# Antibody Fv swaps against a bacterial response regulatory domain-containing protein

Target (unprefixed residues): MAKVLFIDDRLDEVIRQWQSSGCASNHELLPLEPFDSIERTCQMVNTFEPDVILIGYGLGKPDITGADVIRSLHEGGYSGYIIANSGSGTEQFNRAGVEIDGTANRSPRDLQKVVNNLTERRREK

Starting Fv (heavy chain H:, light chain L:, each numbered sequentially): VH: EVQLLESGGGLVQPGGSLRLSCAASGLTVSDNAMTWVRQAPGKGLEWVSGINGKSGTTYYADSVKGRFTISRDNSKNTLYLQMNSLRAEDTAVYYCAKALAAYAPFQYWGQGTLVTVSS VL: DIQMTQSPSSLSASVGDRVTITCRSSQGIQNWLAWYQQKPEKAPQSLIYAAAALQSGVPSRFSGSGSGTDFTLTISNLQPEDFATYYCQQSWSDSSTFGGGTKVEIK

Backbone model:
Amino acid sequence: MAKVLFIDDRLDEVIRQWQSSGCASNHELLPLEPFDSIERTCQMVNTFEPDVILIGYGLGKPDITGADVIRSLHEGGYSGYIIANSGSGTEQFNRAGVEIDGTANRSPRDLQKVVNNLTERRREK
Amino acid sequence: EVQLLESGGGLVQPGGSLRLSCAASGLTVSDNAMTWVRQAPGKGLEWVSGINGKSGTTYYADSVKGRFTISRDNSKNTLYLQMNSLRAEDTAVYYCAKALAAYAPFQYWGQGTLVTVSS
Amino acid sequence: DIQMTQSPSSLSASVGDRVTITCRSSQGIQNWLAWYQQKPEKAPQSLIYAAAALQSGVPSRFSGSGSGTDFTLTISNLQPEDFATYYCQQSWSDSSTFGGGTKVEIK
């Protein structure tokens, strides 16, 4: 069972699809609206302590990207996995010079597959 | 199956102290956010204190800051609430809970233990 | 502290009714709101978190909505086991607070 934090502006639909797919019984999910502040996002990560963060490059804010958030999380010592939203792909994160652990699209089956694979790797270590 | 069992409640005089315990099974206290919530007789719920799993950062409601201390013993898989300088308004059933984050939502609850502060 | 105002404080309803309970925060809390159910002499149980996410094992007749300051819990097709007290809770600040509760009674 993994703790999953995802940041998405279409939370209601994703939550319903996640729960109907059976992922909710295997993992703890915290869906969050995009924050105006990197500091507030980092405070939430410190409070929730997620195993996996699902985040897009564009957060609906012209001055803040997912890469900015990832950079601050790494500087703060976040040790979990960071998965790019598949709509962004890895290219934008690579250009920004931040590392991510993989990609997923917003479909419940793809999210479940990515999270389950990461959880299995972690247990095998 | 997750089980949380509170103990240590009882009758105490104002100004006294008690330590509440919450023995956990089916989860690891050091890996999870844990919390104390209280409910005065016939009243609503009041969050009291929480502790993060990995970091161990502690949080307190203003009404108990400086008087109550949340702690844990990872070798015993047990959460504690040390209550000092008790007042009549601290009379309540105290629940421990496993939280998703340090202060909400509270997913698994214990049965509660009653603390009565009366002269 | 963030004040959480629930309304109504109590309501009477019949089995099969649709009931709506509201919760209003004194400042914006985005989707950091949870709902709990408590039956007499029992511990509370989680119903909804993140304003709209159903806790595992909660019947689909429960739903939550809202963001910002105004939130709603809806119970469709009220059942005998749903007569209870309901609490909202914000977790936006590191000093979490509950609403005052809404008692749902049989008419």

Every structure and binding outcome here was predicted computationally, not measured.

## Design 1: L:S91E

This swap put an acid in CDR-L3. The starting Fv had no dependable pose, so L:S91 had no assignable contacts. All told, the variant was predicted to bind about as well as the start, which remained the running best. Its pose was still uncertain.

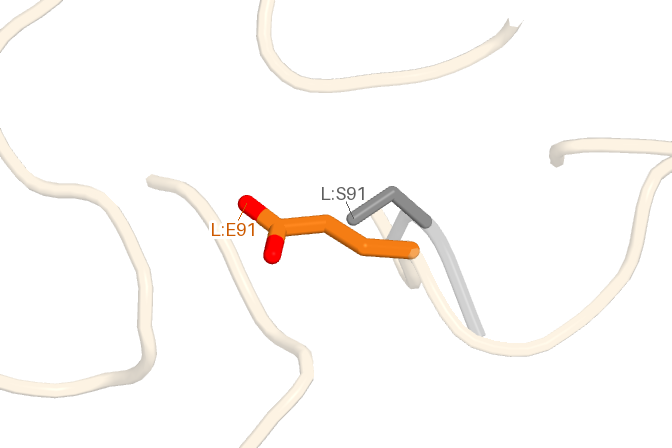
L:S91E, with the old side chain gray and the new one orange; target residues are blue in close-ups, but none is near enough here. Here and below, any dashes link polar atoms that lie close in one sampled model; a bond that most other predictions lack is treated as absent in the text.

## Design 2: H:K54D

This reversed a charge in CDR-H2, where the lysine's partners were also unknown. Versus the running best, H:K54D was predicted to bind worse and was dropped. No reliable pose emerged to explain why.

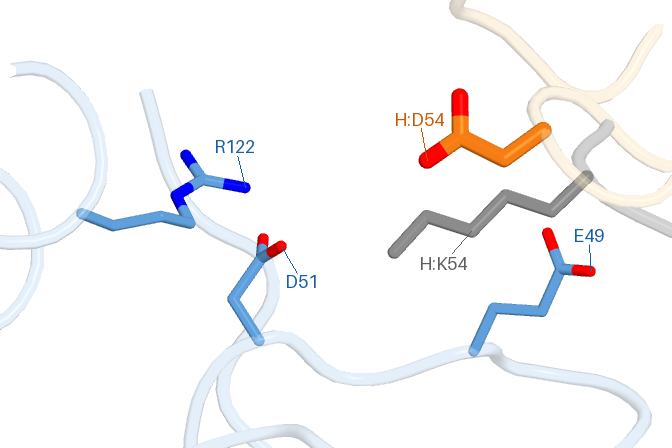
H:K54D with target E49, D51 and R122.

## Design 3: L:W92F

A CDR-L3 tryptophan, likewise without defined contacts, became a smaller aromatic. L:W92F was predicted to be favorable for binding and became the running best. The complex now had a credible pose, with L:F92 against F35 and its backbone hydrogen-bonded to R40. The smaller ring may have fitted more easily beside F35.

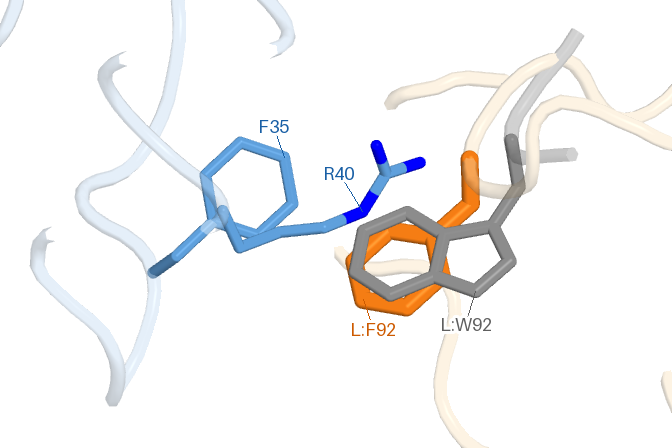
L:W92F with target F35 and R40.

## Design 4: H:G53R

H:G53, in CDR-H2, made a backbone hydrogen bond to E49. The arginine variant was a comparable predicted hit to the running best and was not kept. H:R53 retained that bond, added another to the E49 backbone and formed a salt bridge with D51. However, it lay against the like-charged K3, and CDR-H3 lost packing on M44 and T47, so gains and costs may have cancelled.

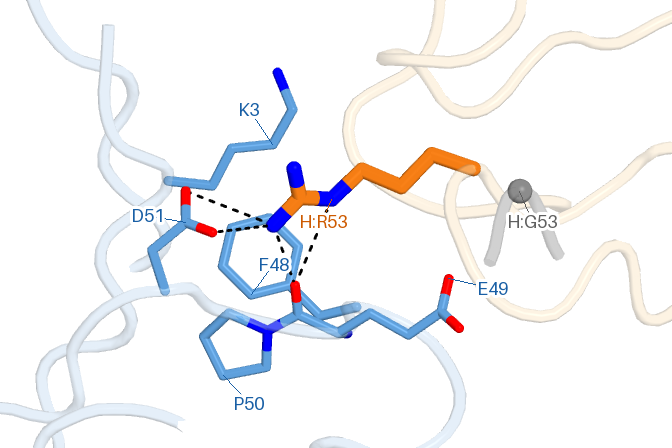
H:G53R with target K3, F48, E49, P50 and D51.

## Design 5: H:L100G/L:A53Y

H:L100, in CDR-H3, packed against E28 and F48 and hydrogen-bonded to K3 through its backbone. L:A53, in CDR-L2, grazed I15 and Q19. Against the running best, the pair likely lost on predicted binding by a wide margin and was discarded. The pose became unreliable. Removing leucine's packing or forcing in a bulky tyrosine could each have been responsible.

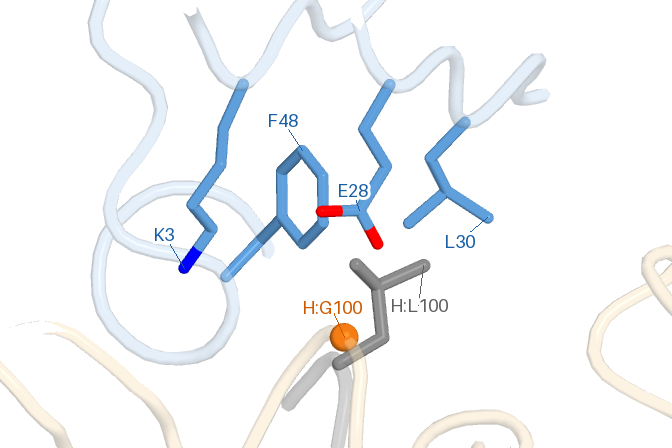
H:L100G with target K3, E28, L30 and F48.

## Design 6: H:Y59G/H:Y103W/L:A53S

H:Y59 in CDR-H2 brushed T47, H:Y103 in CDR-H3 rested on M44 and T47, and L:A53 lay lightly against I15 and Q19. All told, this variant was predicted to bind far more weakly and was set aside. Again the pose was lost. Tryptophan may have crowded the M44/T47 helix, but three simultaneous swaps left the cause open.

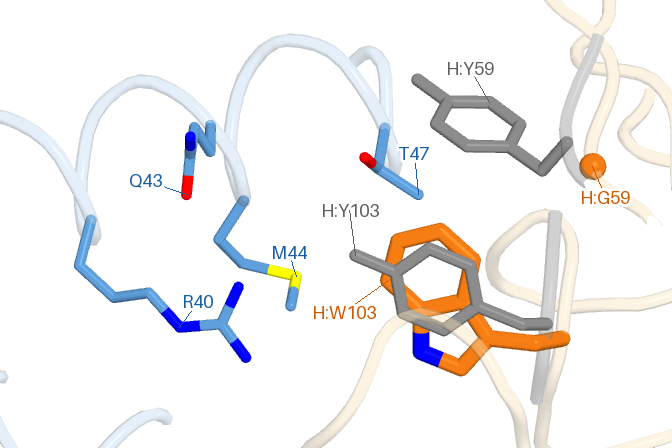
H:Y103W and H:Y59G with target R40, Q43, M44 and T47.

## Design 7: H:G53R/L:W32L

H:G53 had its backbone bond to E49, while L:W32 in CDR-L1 covered the target's L30, L32, F35 and M44. Versus the running best, the pair was predicted to bind far better, and both swaps were carried forward.

H:R53 repeated its design 4 contacts, including the D51 salt bridge. L:L32 touched only the target's L32 and F35, and L:N31 took over from L:Q30 in bonding to the E33 backbone. Since H:G53R alone had tied, the leucine appeared to matter, by itself or together with the arginine. A smaller hydrophobe perhaps let the loop settle better despite touching fewer residues.

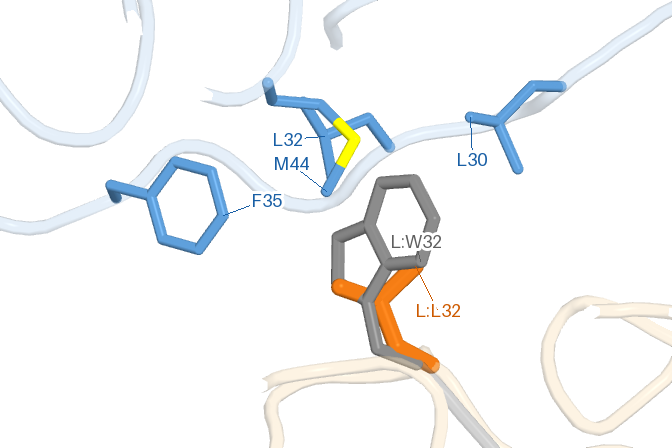
L:W32L with target L30, L32, F35 and M44.

## Design 8: H:N52R/H:L100V

H:N52 in CDR-H2 packed against E49, and H:L100 against E28 and F48. The pair was computed to be unfavorable for binding and was dropped. H:R52 added hydrogen bonds to T47 and the N46 backbone, while H:V100 kept F48 but no longer reached E28. The lost reach or the arginine's bulk may have outweighed the new bonds.

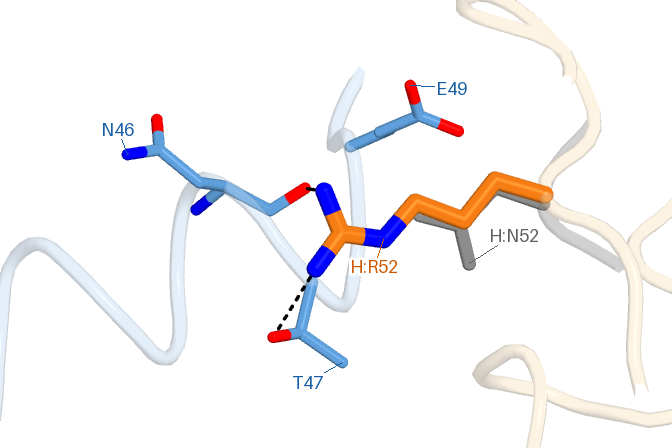
H:N52R with target N46, T47 and E49.

## Design 9: H:Y103P/L:L32R

H:Y103 sat on T47, and L:L32 on the target's L32 and F35. This binder was a much weaker predicted hit than the running best and was not kept. H:P103 made no lasting contact, L:R32 only skimmed the target's L32 and M44, and the light chain lost hydrogen bonds to E33. Charge on a greasy patch and proline in a contact loop were both plausible culprits.

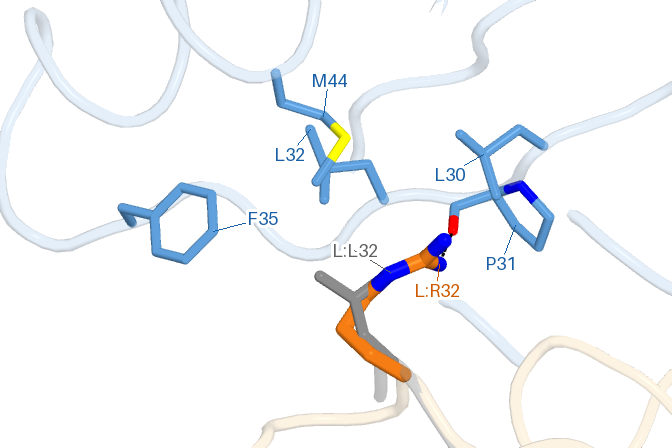
L:L32R with target L30, P31, L32, F35 and M44.

## Design 10: H:Q107N/L:L32F

H:Q107 in CDR-H3 only just reached E28, and L:L32 lay against the target's L32 and F35. Against the running best, the pair likely lost heavily on predicted binding and was discarded. Yet H:N107 gained a hydrogen bond to E28, and L:F32 added M44 packing. The E33 backbone bond shifted back from L:N31 to L:Q30, as with tryptophan, hinting that an aromatic here seated the loop less well, though H:Q107N could also have contributed.

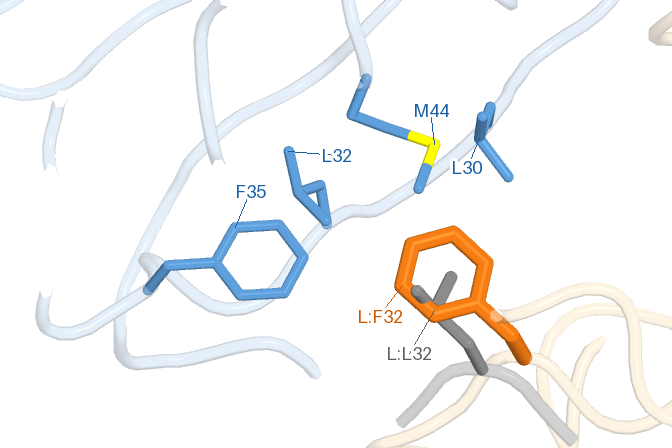
L:L32F with target L30, L32, F35 and M44.

## Design 11: H:A101S

H:A101 in CDR-H3 packed against T47. All told, the serine variant was predicted to bind no differently, so alanine stayed. Serine made the same contact, suggesting that either small side chain would do.

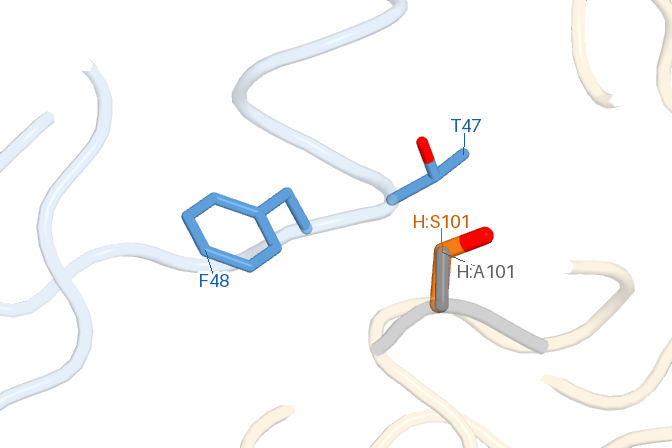
H:A101S with target T47 and F48.

## Design 12: L:Q30L

L:Q30 in CDR-L1 hydrogen-bonded to the P34 backbone and leaned on F35. Versus the running best, L:Q30L was predicted to bind equally well and was not adopted. Leucine gave up the bond but packed against E33 and F35, apparently an even trade.

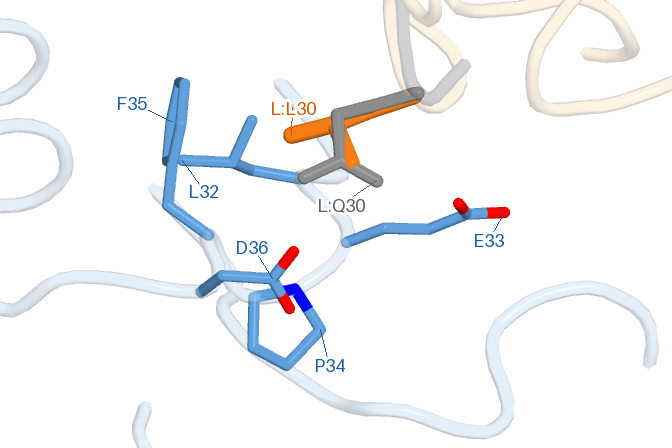
L:Q30L with target L32, E33, P34, F35 and D36.

## Design 13: L:Q30L/L:A52R/L:A53V

L:Q30 contacted P34 and F35 as before. In CDR-L2, L:A52 grazed I15 and L:A53 packed against it. The trio was predicted to be favorable for binding and became the running best.

L:L30 again lay on E33 and F35. L:R52 formed a salt bridge with D12 and packed against I15, L:V53 covered I15 and P31, and framework L:Y49 gained packing on the target's L29 and L30. Since L:Q30L alone had tied, the added charge pairing and hydrophobic contact in CDR-L2 probably drove the gain, though neither swap there was isolated.

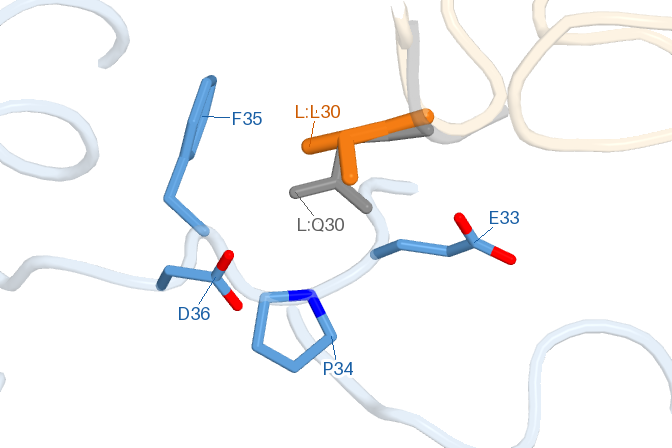
L:Q30L with target E33, P34, F35 and D36.

## Design 14: L:R52V/L:F92W

L:R52 paired with D12 and rested on I15, while L:F92 packed against F35 and R40. This binder was a weaker predicted hit than the running best and was dropped. L:V52 lost the salt bridge and hardly reached I15. L:W92 kept the packing and added a backbone bond to R40. Losing the charge pair was a plausible cost, but tryptophan had also trailed phenylalanine in design 3.

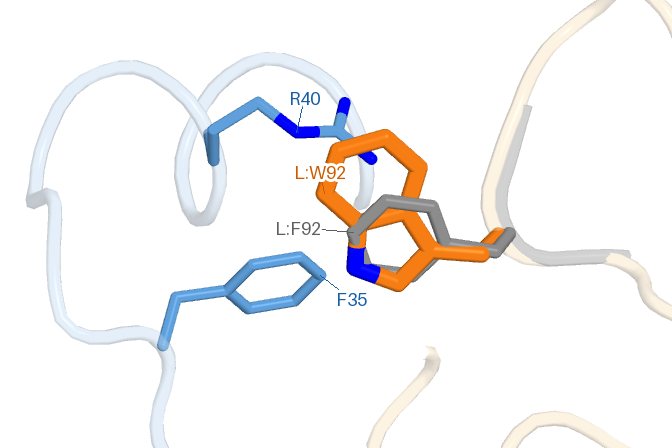
L:F92W with target F35 and R40.

## Design 15: H:N52R/H:S55R

H:N52 bonded to the N46 backbone and packed against E49. H:S55, also in CDR-H2, hydrogen-bonded to E49 through both backbone and side chain. Against the running best, the pair likely lost on predicted binding and was not kept. H:R52 preserved its predecessor's contacts and added T47, but H:R55 lost the bonds to E49, and H:K54 ended up near the like-charged R122. Long cations seemed a poor substitute for compact hydrogen bonding here.

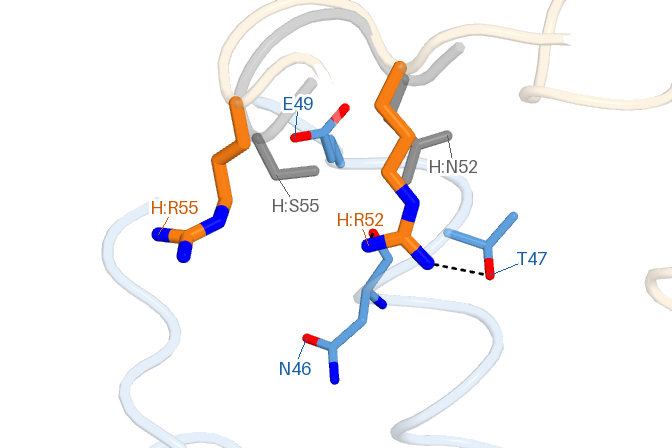
H:N52R and H:S55R with target N46, T47 and E49.

## Design 16: H:S55G/L:L32I

H:S55 held E49 as just described, and L:L32 now packed only against the target's L32. All told, this variant was predicted to bind more weakly and was dropped. Glycine kept just the backbone bond to E49. Isoleucine retained leucine's contact, but L:Y49 lost its packing on the target's L29 and L30. The missing hydroxyl or the altered branching could have been the cause.

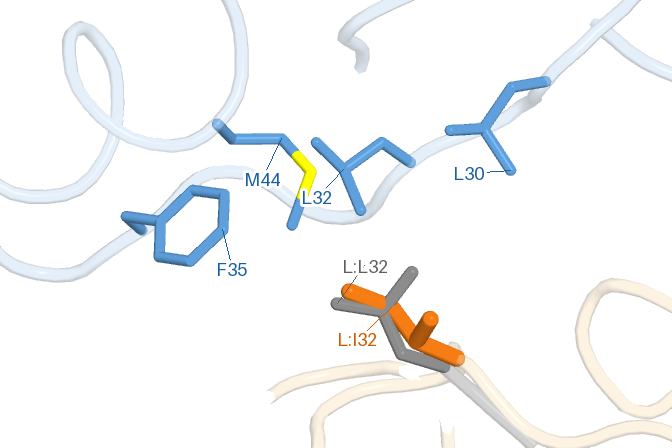
L:L32I with target L30, L32, F35 and M44.

## The final design

The best overall was design 13, carrying H:G53R/L:Q30L/L:W32L/L:A52R/L:A53V/L:W92F. It was predicted to bind far better than the start, with a confidently modelled interface.

Final sequence: VH: EVQLLESGGGLVQPGGSLRLSCAASGLTVSDNAMTWVRQAPGKGLEWVSGINRKSGTTYYADSVKGRFTISRDNSKNTLYLQMNSLRAEDTAVYYCAKALAAYAPFQYWGQGTLVTVSS VL: DIQMTQSPSSLSASVGDRVTITCRSSQGILNLLAWYQQKPEKAPQSLIYAARVLQSGVPSRFSGSGSGTDFTLTISNLQPEDFATYYCQQSFSDSSTFGGGTKVEIK

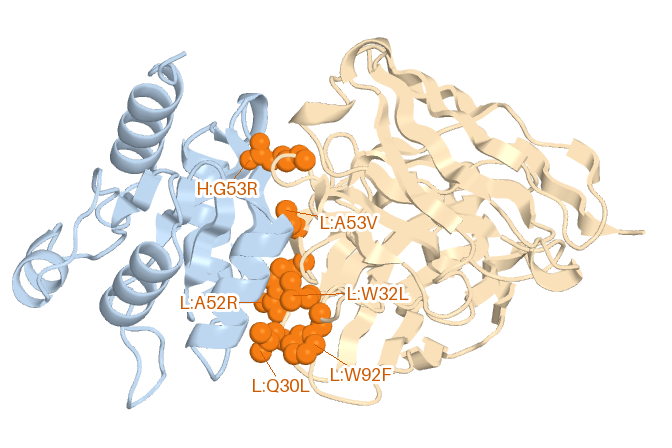
The final complex, with the target pale blue, the binder pale orange and side chains that differ from the start as orange spheres.

## What this target wants from a binder

On the heavy chain, the predictions favored compact polar residues, H:N52 and H:S55, around E49, with H:R53 and H:K54 pairing with D51. In CDR-H3, H:K98 paired with E28, H:L100 spanned E28 and F48, and a small residue at H:101 joined H:Y103 on T47.

On the light chain, they favored moderately sized hydrophobes along the target's L32 and F35: leucine at L:32 and phenylalanine at L:92, with glutamine or leucine acceptable at L:30. L:N31 and L:S67 hydrogen-bonded to E33. The preferred CDR-L2 offered arginine at L:52 for D12 and valine at L:53 for I15 and P31.

The predictions argued against aspartate at H:54 and tryptophan at L:92. Less certainly, because these swaps came in combinations, they disfavored aromatics, arginine or isoleucine at L:32, arginine at H:52, shortening H:L100, and replacing H:S55 or H:Y103. Extra contacts alone did not reliably improve predicted binding; side-chain size and shape seemed to matter as much.